The target is a bacterial HTH iclR-type domain-containing protein.

Target sequence: MTFPHEPYAVAQLAMSQLKSAIYLLLKDAKSVGMKNSEIGRALGIYTGHVEHEGHISRTLLSIMEAEGVVEQNKETKLWSLKKI

Starting nanobody, numbered sequentially along the chain: QVQLVESGGGLVQPGGSLRLSCAASGFTSDRYIINWVRQPPGKGLEWVSGIFWDGDFKTYADSVEGRFTIIRDNDKKMVYLQMTSLKTEDTAVYYCAKDKLVRDGGRVIILLFDSEGQGTQVTVSS

Predicted structure:
Amino acid sequence: MTFPHEPYAVAQLAMSQLKSAIYLLLKDAKSVGMKNSEIGRALGIYTGHVEHEGHISRTLLSIMEAEGVVEQNKETKLWSLKKI
Amino acid sequence: QVQLVESGGGLVQPGGSLRLSCAASGFTSDRYIINWVRQPPGKGLEWVSGIFWDGDFKTYADSVEGRFTIIRDNDKKMVYLQMTSLKTEDTAVYYCAKDKLVRDGGRVIILLFDSEGQGTQVTVSS
Repeated sequence: MTFPHEPYAVAQLAMSQLKSAIYLLLKDAKSVGMKNSEIGRALGIYTGHVEHEGHISRTLLSIMEAEGVVEQNKETKLWSLKKI
Repeated sequence: QVQLVESGGGLVQPGGSLRLSCAASGFTSDRYIINWVRQPPGKGLEWVSGIFWDGDFKTYADSVEGRFTIIRDNDKKMVYLQMTSLKTEDTAVYYCAKDKLVRDGGRVIILLFDSEGQGTQVTVSS
């Protein structure tokens, strides 16, 4: 099976894969959870301007939170999978 | 051996609904992702939706979000794609495809679309 070549199709799959990677990290972290910076570093997407390195993973986490997949503990700032 | 069998395709009018089924068997691990991919006439493959083995994480291409729902029944080893508000541009051969998790030197590598079924034709036409 050949991967998609059109830029739109490539981007749709890439977004799914990034969300999948975050889901896998949080699945393995269980109830302990992870900070945004830990997620960004673990995936190699903790980059950019100083004090803003976590923006990629933070944006993805915000999207996944809106989708009902993840939640953040407001006291510890740890992200975890939303319980069903 | 791994087997993926799609069914439920057919001819529908625009605005109609259709439910595709994917029967999945022969897996030695229960940690995998089932995807729906489609090939419109004369075009390359386009990823549509994916669901994790736990059934709790689902993803959708922007073009189908809000219209398609992916569903997993692990007891029956079935994955479904519920399609509503179908458009002529949804016309394609739809495949279910499995990602494989492979350990390599202590890492887990996801091999995208390492297995797929024969496909099922969906035609949306007046």

All structures and outcomes described here are computed predictions, and none has been checked by experiment.

## Trial 1

The binder changes are I33R, W53A and L101I. W53 rests against target L24, while I33 and L101 have no steady partner.

Predicted binding is essentially unchanged, so the starting design remains the parent sequence. R33 hydrogen-bonds to target S16 and S20, A53 loses its contact, and I101 now meets target L24. The gains may offset the loss of the tryptophan.

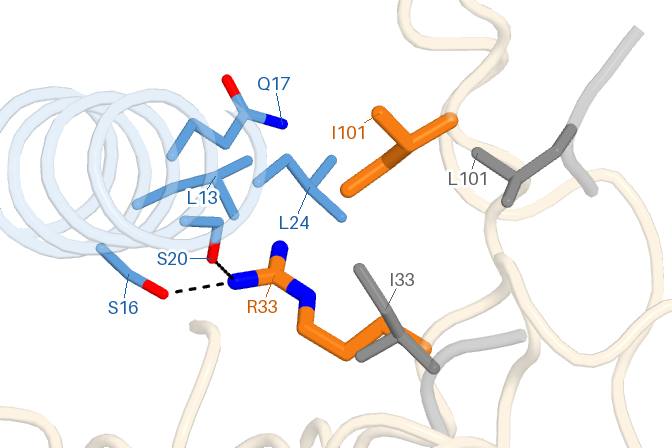
I33R and L101I near target S16, Q17, S20 and L24, with old side chains gray, new ones orange and target residues blue. These views use one predicted model apiece and draw its polar contacts as dashes; the description keeps to bonds found in a majority of the models.

## Trial 2

This trial combines D54Y, F57V and T59I. D54 hydrogen-bonds to target Y23 and forms a salt bridge with target K27. F57 lies against target K19, Y23, M64 and V69, and T59 hydrogen-bonds to target S16.

The calculation strongly disfavors the variant. It yields no reliable bound arrangement, so new contacts cannot be read. Removing a charge pair, hydrogen-bonding groups and a broad ring together is plausibly costly.

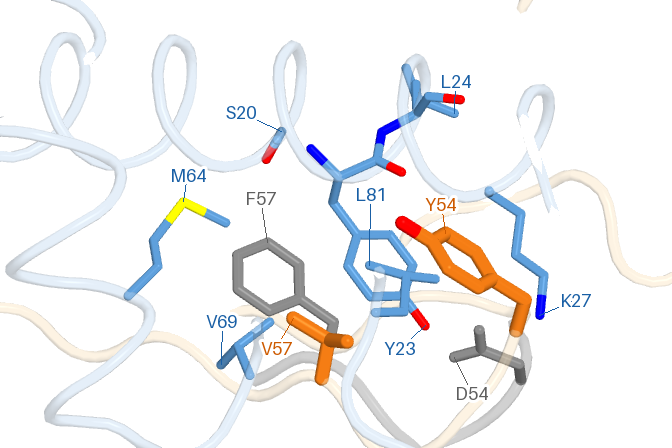
F57V and D54Y, overlaid on the parent's pose, near target Y23, K27, M64 and V69.

## Trial 3

Next come D54A, F57S and L112I. D54 and F57 share target Y23 and reach the residues around it, while L112 touches target Q17.

This design scores below the parent sequence, and its placement is uncertain. Alanine cannot form the salt bridge and serine offers little nonpolar surface, so either could contribute.

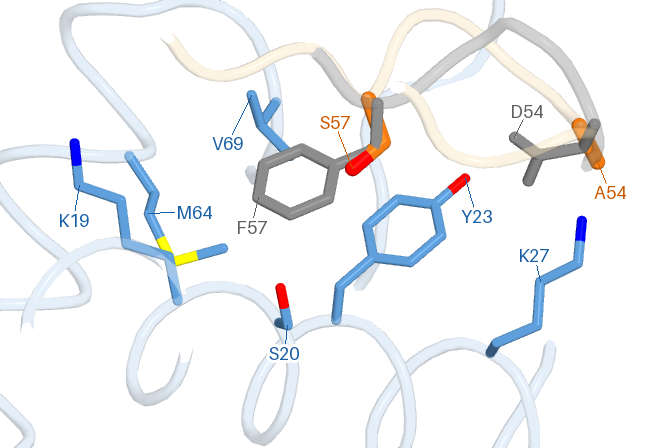
F57S and D54A, overlaid on the parent's pose, near target K19, Y23, K27 and V69.

## Trial 4

I33R and L101I return, now with F52V. F52 sits against target S20, Y23 and L24, whereas I33 and L101 make no lasting contact.

The variant is predicted to bind much more tightly and becomes the parent sequence. R33 hydrogen-bonds to target S16 and S20 and lies along target Q17. V52 keeps contact with target Y23, and I101 covers target S20, A21 and L24. Binder E65 also no longer sits near the like-charged target E67.

Trial 1 shared two of these changes, so the difference lies in shrinking F52, keeping W53, or both. A smaller residue at 52 may let R33 and I101 settle against the target helix.

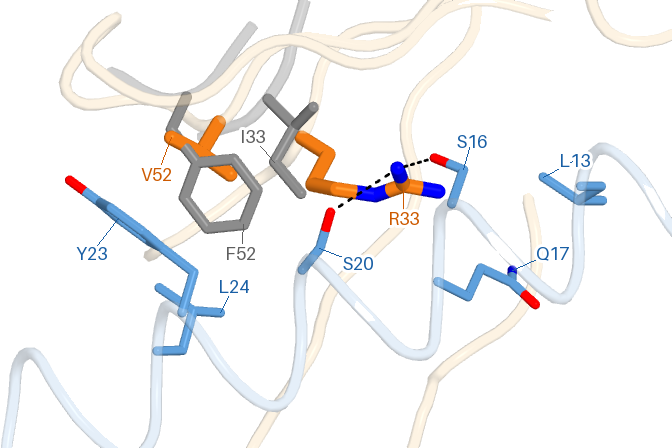
F52V and I33R beside target S16, Q17, S20, Y23 and L24.

## Trial 5

The changes are D54I, I101Q and V108Y. D54 bonds with target Y23 and K27, and I101 covers target S20, A21 and L24. V108 nestles against target L25, A42 and L43, with a backbone-to-backbone hydrogen bond to that alanine.

Predicted binding is greatly reduced. I54 touches target K27 without pairing with its charge, and Q101 retains only target A21. Y108 keeps the backbone bond and adds a hydrogen bond to target D28, which apparently cannot make up for the losses.

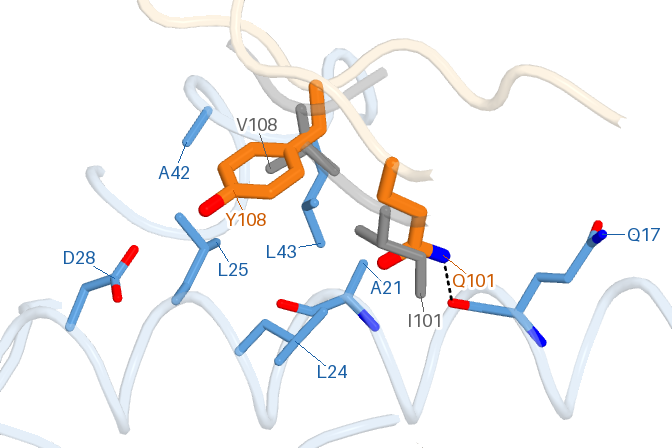
V108Y and I101Q with target A21, L24, L25, D28, A42 and L43.

## Trial 6

D56G, R103L and F113L alter lightly engaged positions. D56 grazes target Y23, R103 leans on target L25, and F113 skims target M1 and L13.

The design comes out ahead in the prediction, and all three changes carry forward. L103 contacts target L25 and D28, G56 and L113 remain marginal, and binder L45 gains target P4. Leucine may suit the nonpolar target L25 better than arginine does, though its contribution is not isolated.

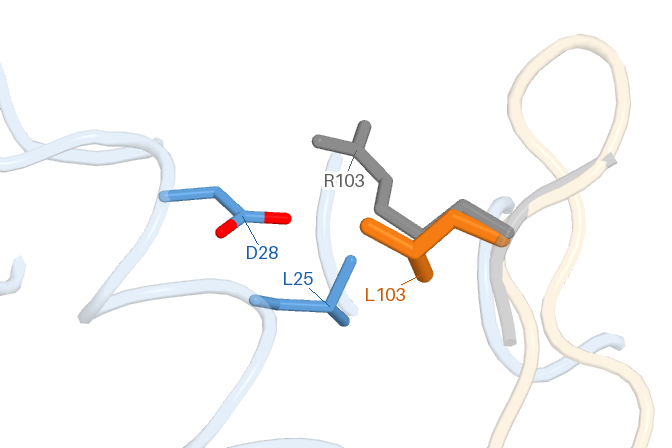
R103L next to target L25 and D28.

## Trial 7

Here the binder receives I101F, L103W and I110N. I101 fits against target S20, A21 and L24, L103 against target L25 and D28, and I110 against target Q17.

The result scores far below the parent sequence. No dependable complex emerges, so it is only a guess that the two larger rings crowd the target helix.

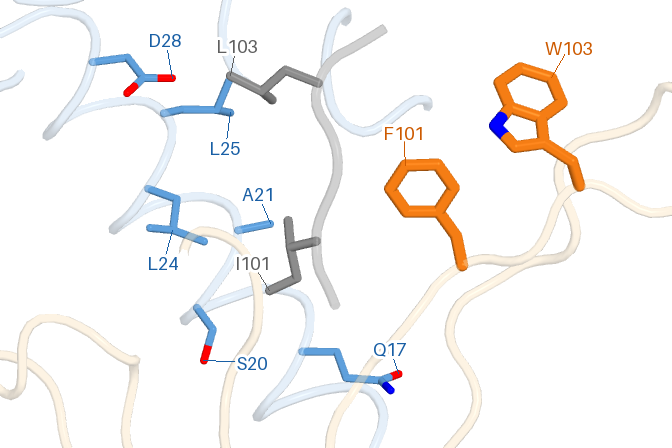
I101F and L103W, overlaid on the parent's pose, near target A21, L24, L25 and D28.

## Trial 8

R33T, F57M and V108L come together. R33 hydrogen-bonds to target S16 and S20, F57 spans the patch around target Y23 and M64, and V108 meets target A21, L25, A42 and L43.

The variant is predicted to bind much more weakly. T33 only brushes target S20, and M57 loses target M64. L108 keeps just target A21 and loses the backbone bond. Threonine is probably too short to replace arginine, and leucine may fit poorly where valine sat.

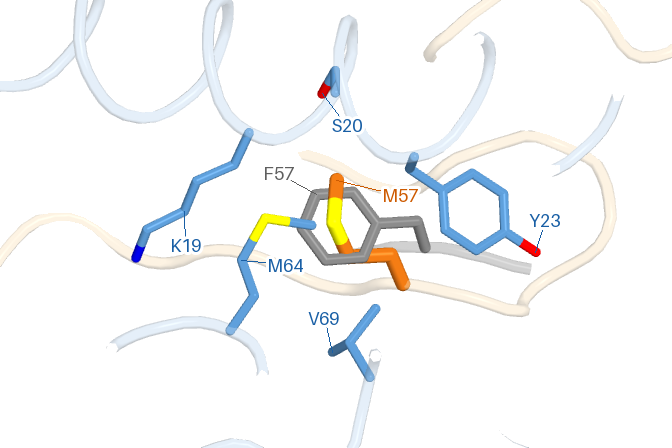
F57M among target K19, S20, Y23, M64 and V69.

## Trial 9

This trial makes V52I, L113E and S115N. V52 contacts target S20 and Y23, while L113 and S115 graze target F3 and M1, respectively.

The calculation disfavors the combination. Yet I52 adds target L24, and N115 gains a backbone hydrogen bond with target T2. The contacts do not explain the result, although a charge beside the nonpolar target F3 could be unhelpful.

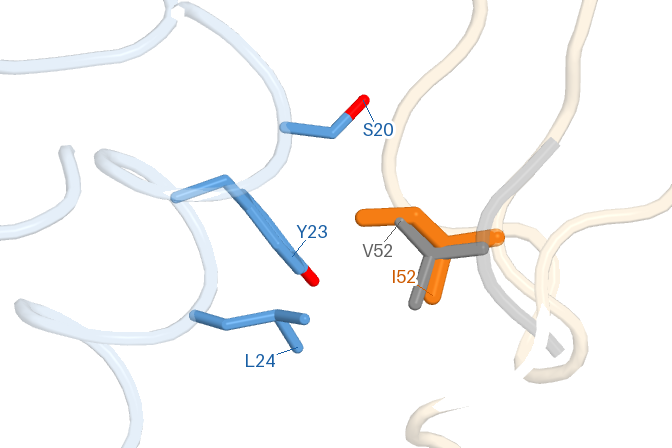
V52I facing target S20, Y23 and L24.

## Trial 10

D30W, R33Y and I101Y each introduce an aromatic side chain. D30 has no regular partner, R33 engages target S16, Q17 and S20, and I101 meets target S20, A21 and L24.

The design falls far behind in the prediction. W30 finds no partner, Y33 touches target S20 and L24 without arginine's hydrogen bonds, and Y101 makes only glancing contact. Binder L103 loses target L25, and binder V108 loses its backbone bond, suggesting that the added bulk displaces their loop.

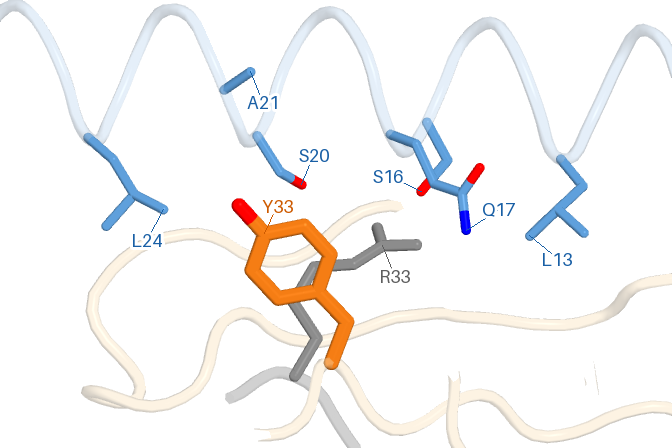
R33Y alongside target S16, Q17, S20 and L24.

## Trial 11

The changes V102T, L111T and L112P lie in the binder's long third loop. V102 and L111 lack steady contacts, and L112 rests on target F3.

Predicted binding is improved, making this the new parent sequence. T111 brushes target Q17, while T102 and P112 have no consistent partner. Elsewhere, binder V37 gains target F3 and binder L113 gains target L13. The benefit may be indirect, perhaps through loop shape, and cannot be assigned to one change.

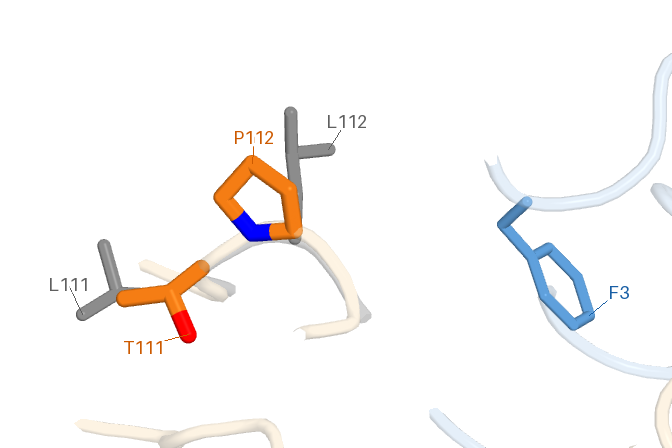
L112P and L111T shown with target F3.

## Trial 12

Next are R33M, F57H and I101E. R33 hydrogen-bonds to target S16, F57 covers the patch around target Y23, and I101 touches target S20, A21 and L24.

This variant scores far below the parent sequence. M33 touches target S20 but lacks the hydrogen bond, H57 misses target M64, and E101 has no stable contact. Glutamate is costly to remove from water, which probably makes it a poor match for this largely nonpolar spot.

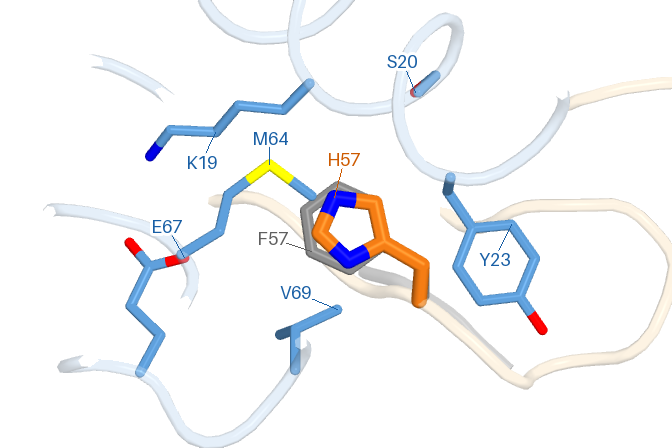
F57H near target K19, Y23, M64 and V69.

## Trial 13

F57A is joined by I110L and S115F. F57 contacts target K19, S20, Y23, M64 and V69. I110 lies against target Q17, and S115 just reaches target M1.

Predicted binding is sharply reduced. A57 retains only target Y23, whereas L110 still meets target Q17 and F115 stays peripheral. Losing the ring at 57 is the likeliest cause, though it is not tested alone.

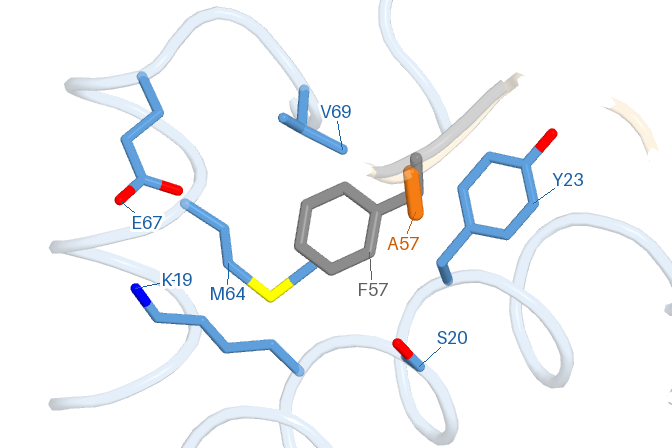
F57A with target K19, S20, Y23, M64 and V69.

## Trial 14

The trial brings R33I, W53D and L113M. R33 engages target S16 and Q17, W53 lies over target L24 and K27, and L113 touches target F3 and L13.

The design is predicted to bind more weakly. I33 contacts target S20 without a hydrogen bond, D53 hardly reaches target L24, and M113 keeps only target F3. Binder I101 also loses target S20 and A21, so the cost may be spread along the helix.

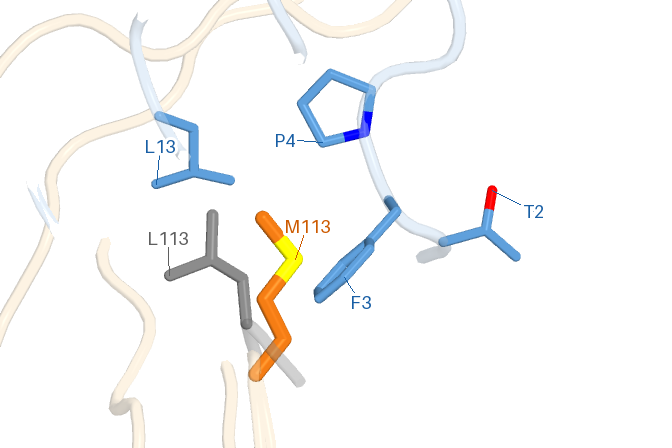
L113M beside target T2, F3, P4 and L13.

## Trial 15

F57A now accompanies D99S and L113P. F57 occupies the patch around target Y23, D99 hydrogen-bonds to target Q17, and L113 bridges target F3 and L13.

The combination is heavily disfavored by the calculation. A57 again holds only target Y23, S99 loses the hydrogen bond, and P113 keeps only target L13. The parallel with trial 13 strengthens the inference that the phenylalanine matters.

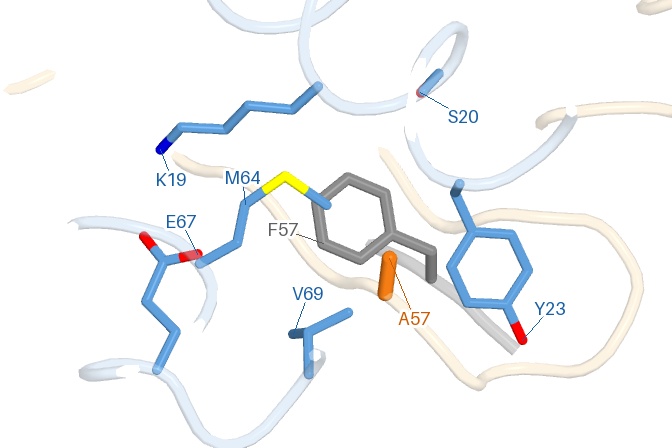
F57A amid target K19, Y23, M64, E67 and V69.

## Trial 16

The changes are I110Q, L113Y and S115M. I110 leans on target Q17, L113 meets target F3 and L13, and S115 lightly touches target M1.

The variant comes out far behind in the prediction. Its position on the target is unresolved, so contacts offer no explanation. A polar residue at 110 or extra bulk at 113 might disturb the loop.

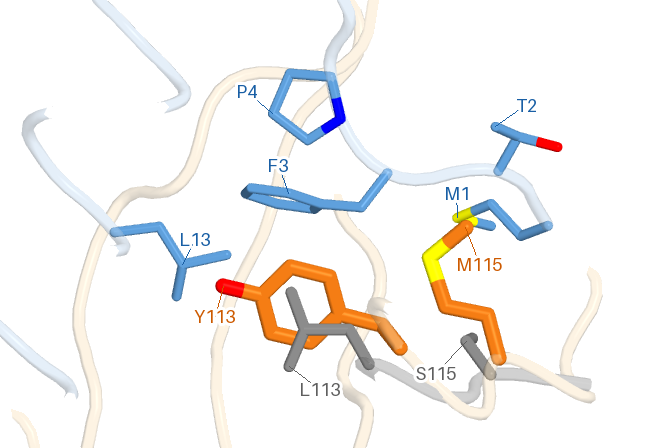
L113Y and S115M, overlaid on the parent's pose, near target M1, F3 and L13.

## Trial 17

This trial combines T59Q, D99Y and V108L. T59 and D99 hydrogen-bond to target S16 and Q17, respectively, and V108 sits among target A21, L25, A42 and L43.

Predicted binding is much reduced, and the binder cannot be placed with confidence. Longer side chains may spoil the geometry of both hydrogen bonds, and leucine at 108 may fit badly, as trial 8 suggested.

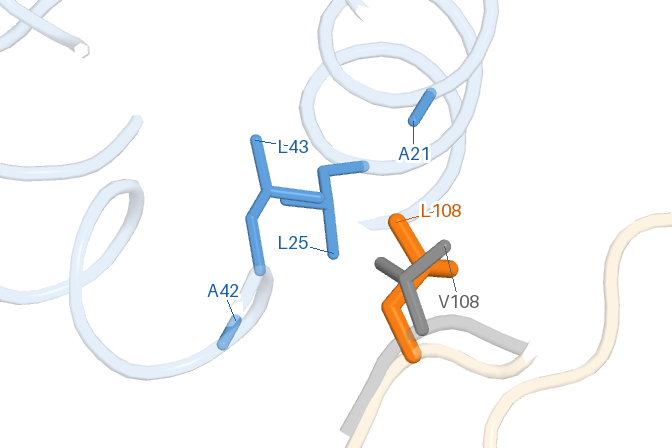
V108L with target A21, L25, A42 and L43.

## Trial 18

D54Y, I110S and S115M are made together. D54 bonds with target Y23 and K27, I110 contacts target Q17, and S115 skims target M1.

The design scores far below the parent sequence. There is no trustworthy bound structure to inspect, but tyrosine cannot preserve the salt bridge, and serine probably covers less of target Q17.

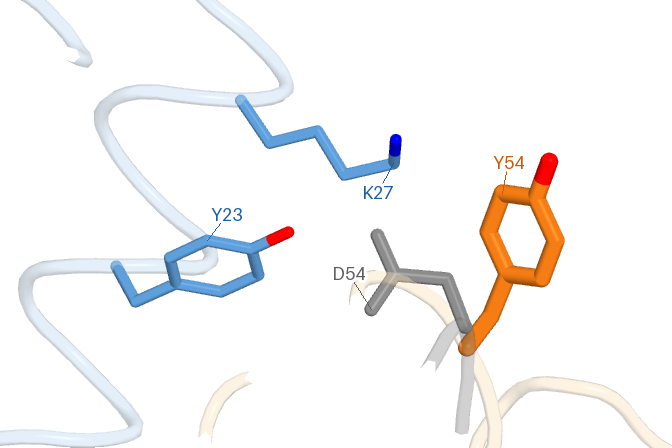
D54Y, overlaid on the parent's pose, beside target Y23 and K27.

## What this target wants from a binder

The best design comes from trial 11 and is predicted to bind much more tightly than the start, with a confidently modelled interface. It carries I33R, F52V, D56G, L101I, V102T, R103L, L111T, L112P and F113L.

Final sequence: QVQLVESGGGLVQPGGSLRLSCAASGFTSDRYRINWVRQPPGKGLEWVSGIVWDGGFKTYADSVEGRFTIIRDNDKKMVYLQMTSLKTEDTAVYYCAKDKITLDGGRVIITPLDSEGQGTQVTVSS

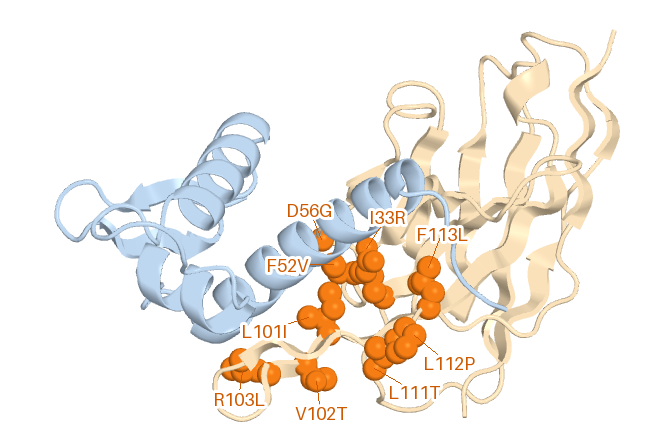
The whole final complex, with the target pale blue, the binder pale orange and side chains that differ from the start as orange spheres.

The predictions favor a binder that follows the target helix from Y8 to K27, matching its polar groups with polar partners. Binder R33 and T59 hydrogen-bond to target S16, D99 to target Q17, and D62 to target Y8 and Q12. Binder D54 supplies a short acidic side chain for target Y23 and K27.

For nonpolar contacts, the predictions favor particular shapes. Aromatic rings suit binder position 57, across target Y23, M64 and V69, and position 53, over target L24. Compact branched side chains suit binder positions 52, 101, 108 and 110, with V108 also bonding to the backbone of target A42. Binder L103 covers target L25, while binder V37, L45, W47 and L113 gather around target F3.

The calculations disfavor designs that replace binder R33, D54 or F57, put aromatic or polar residues at 101, enlarge 108, or make 110 polar. Because every trial changes several residues, these preferences are inferred from combinations.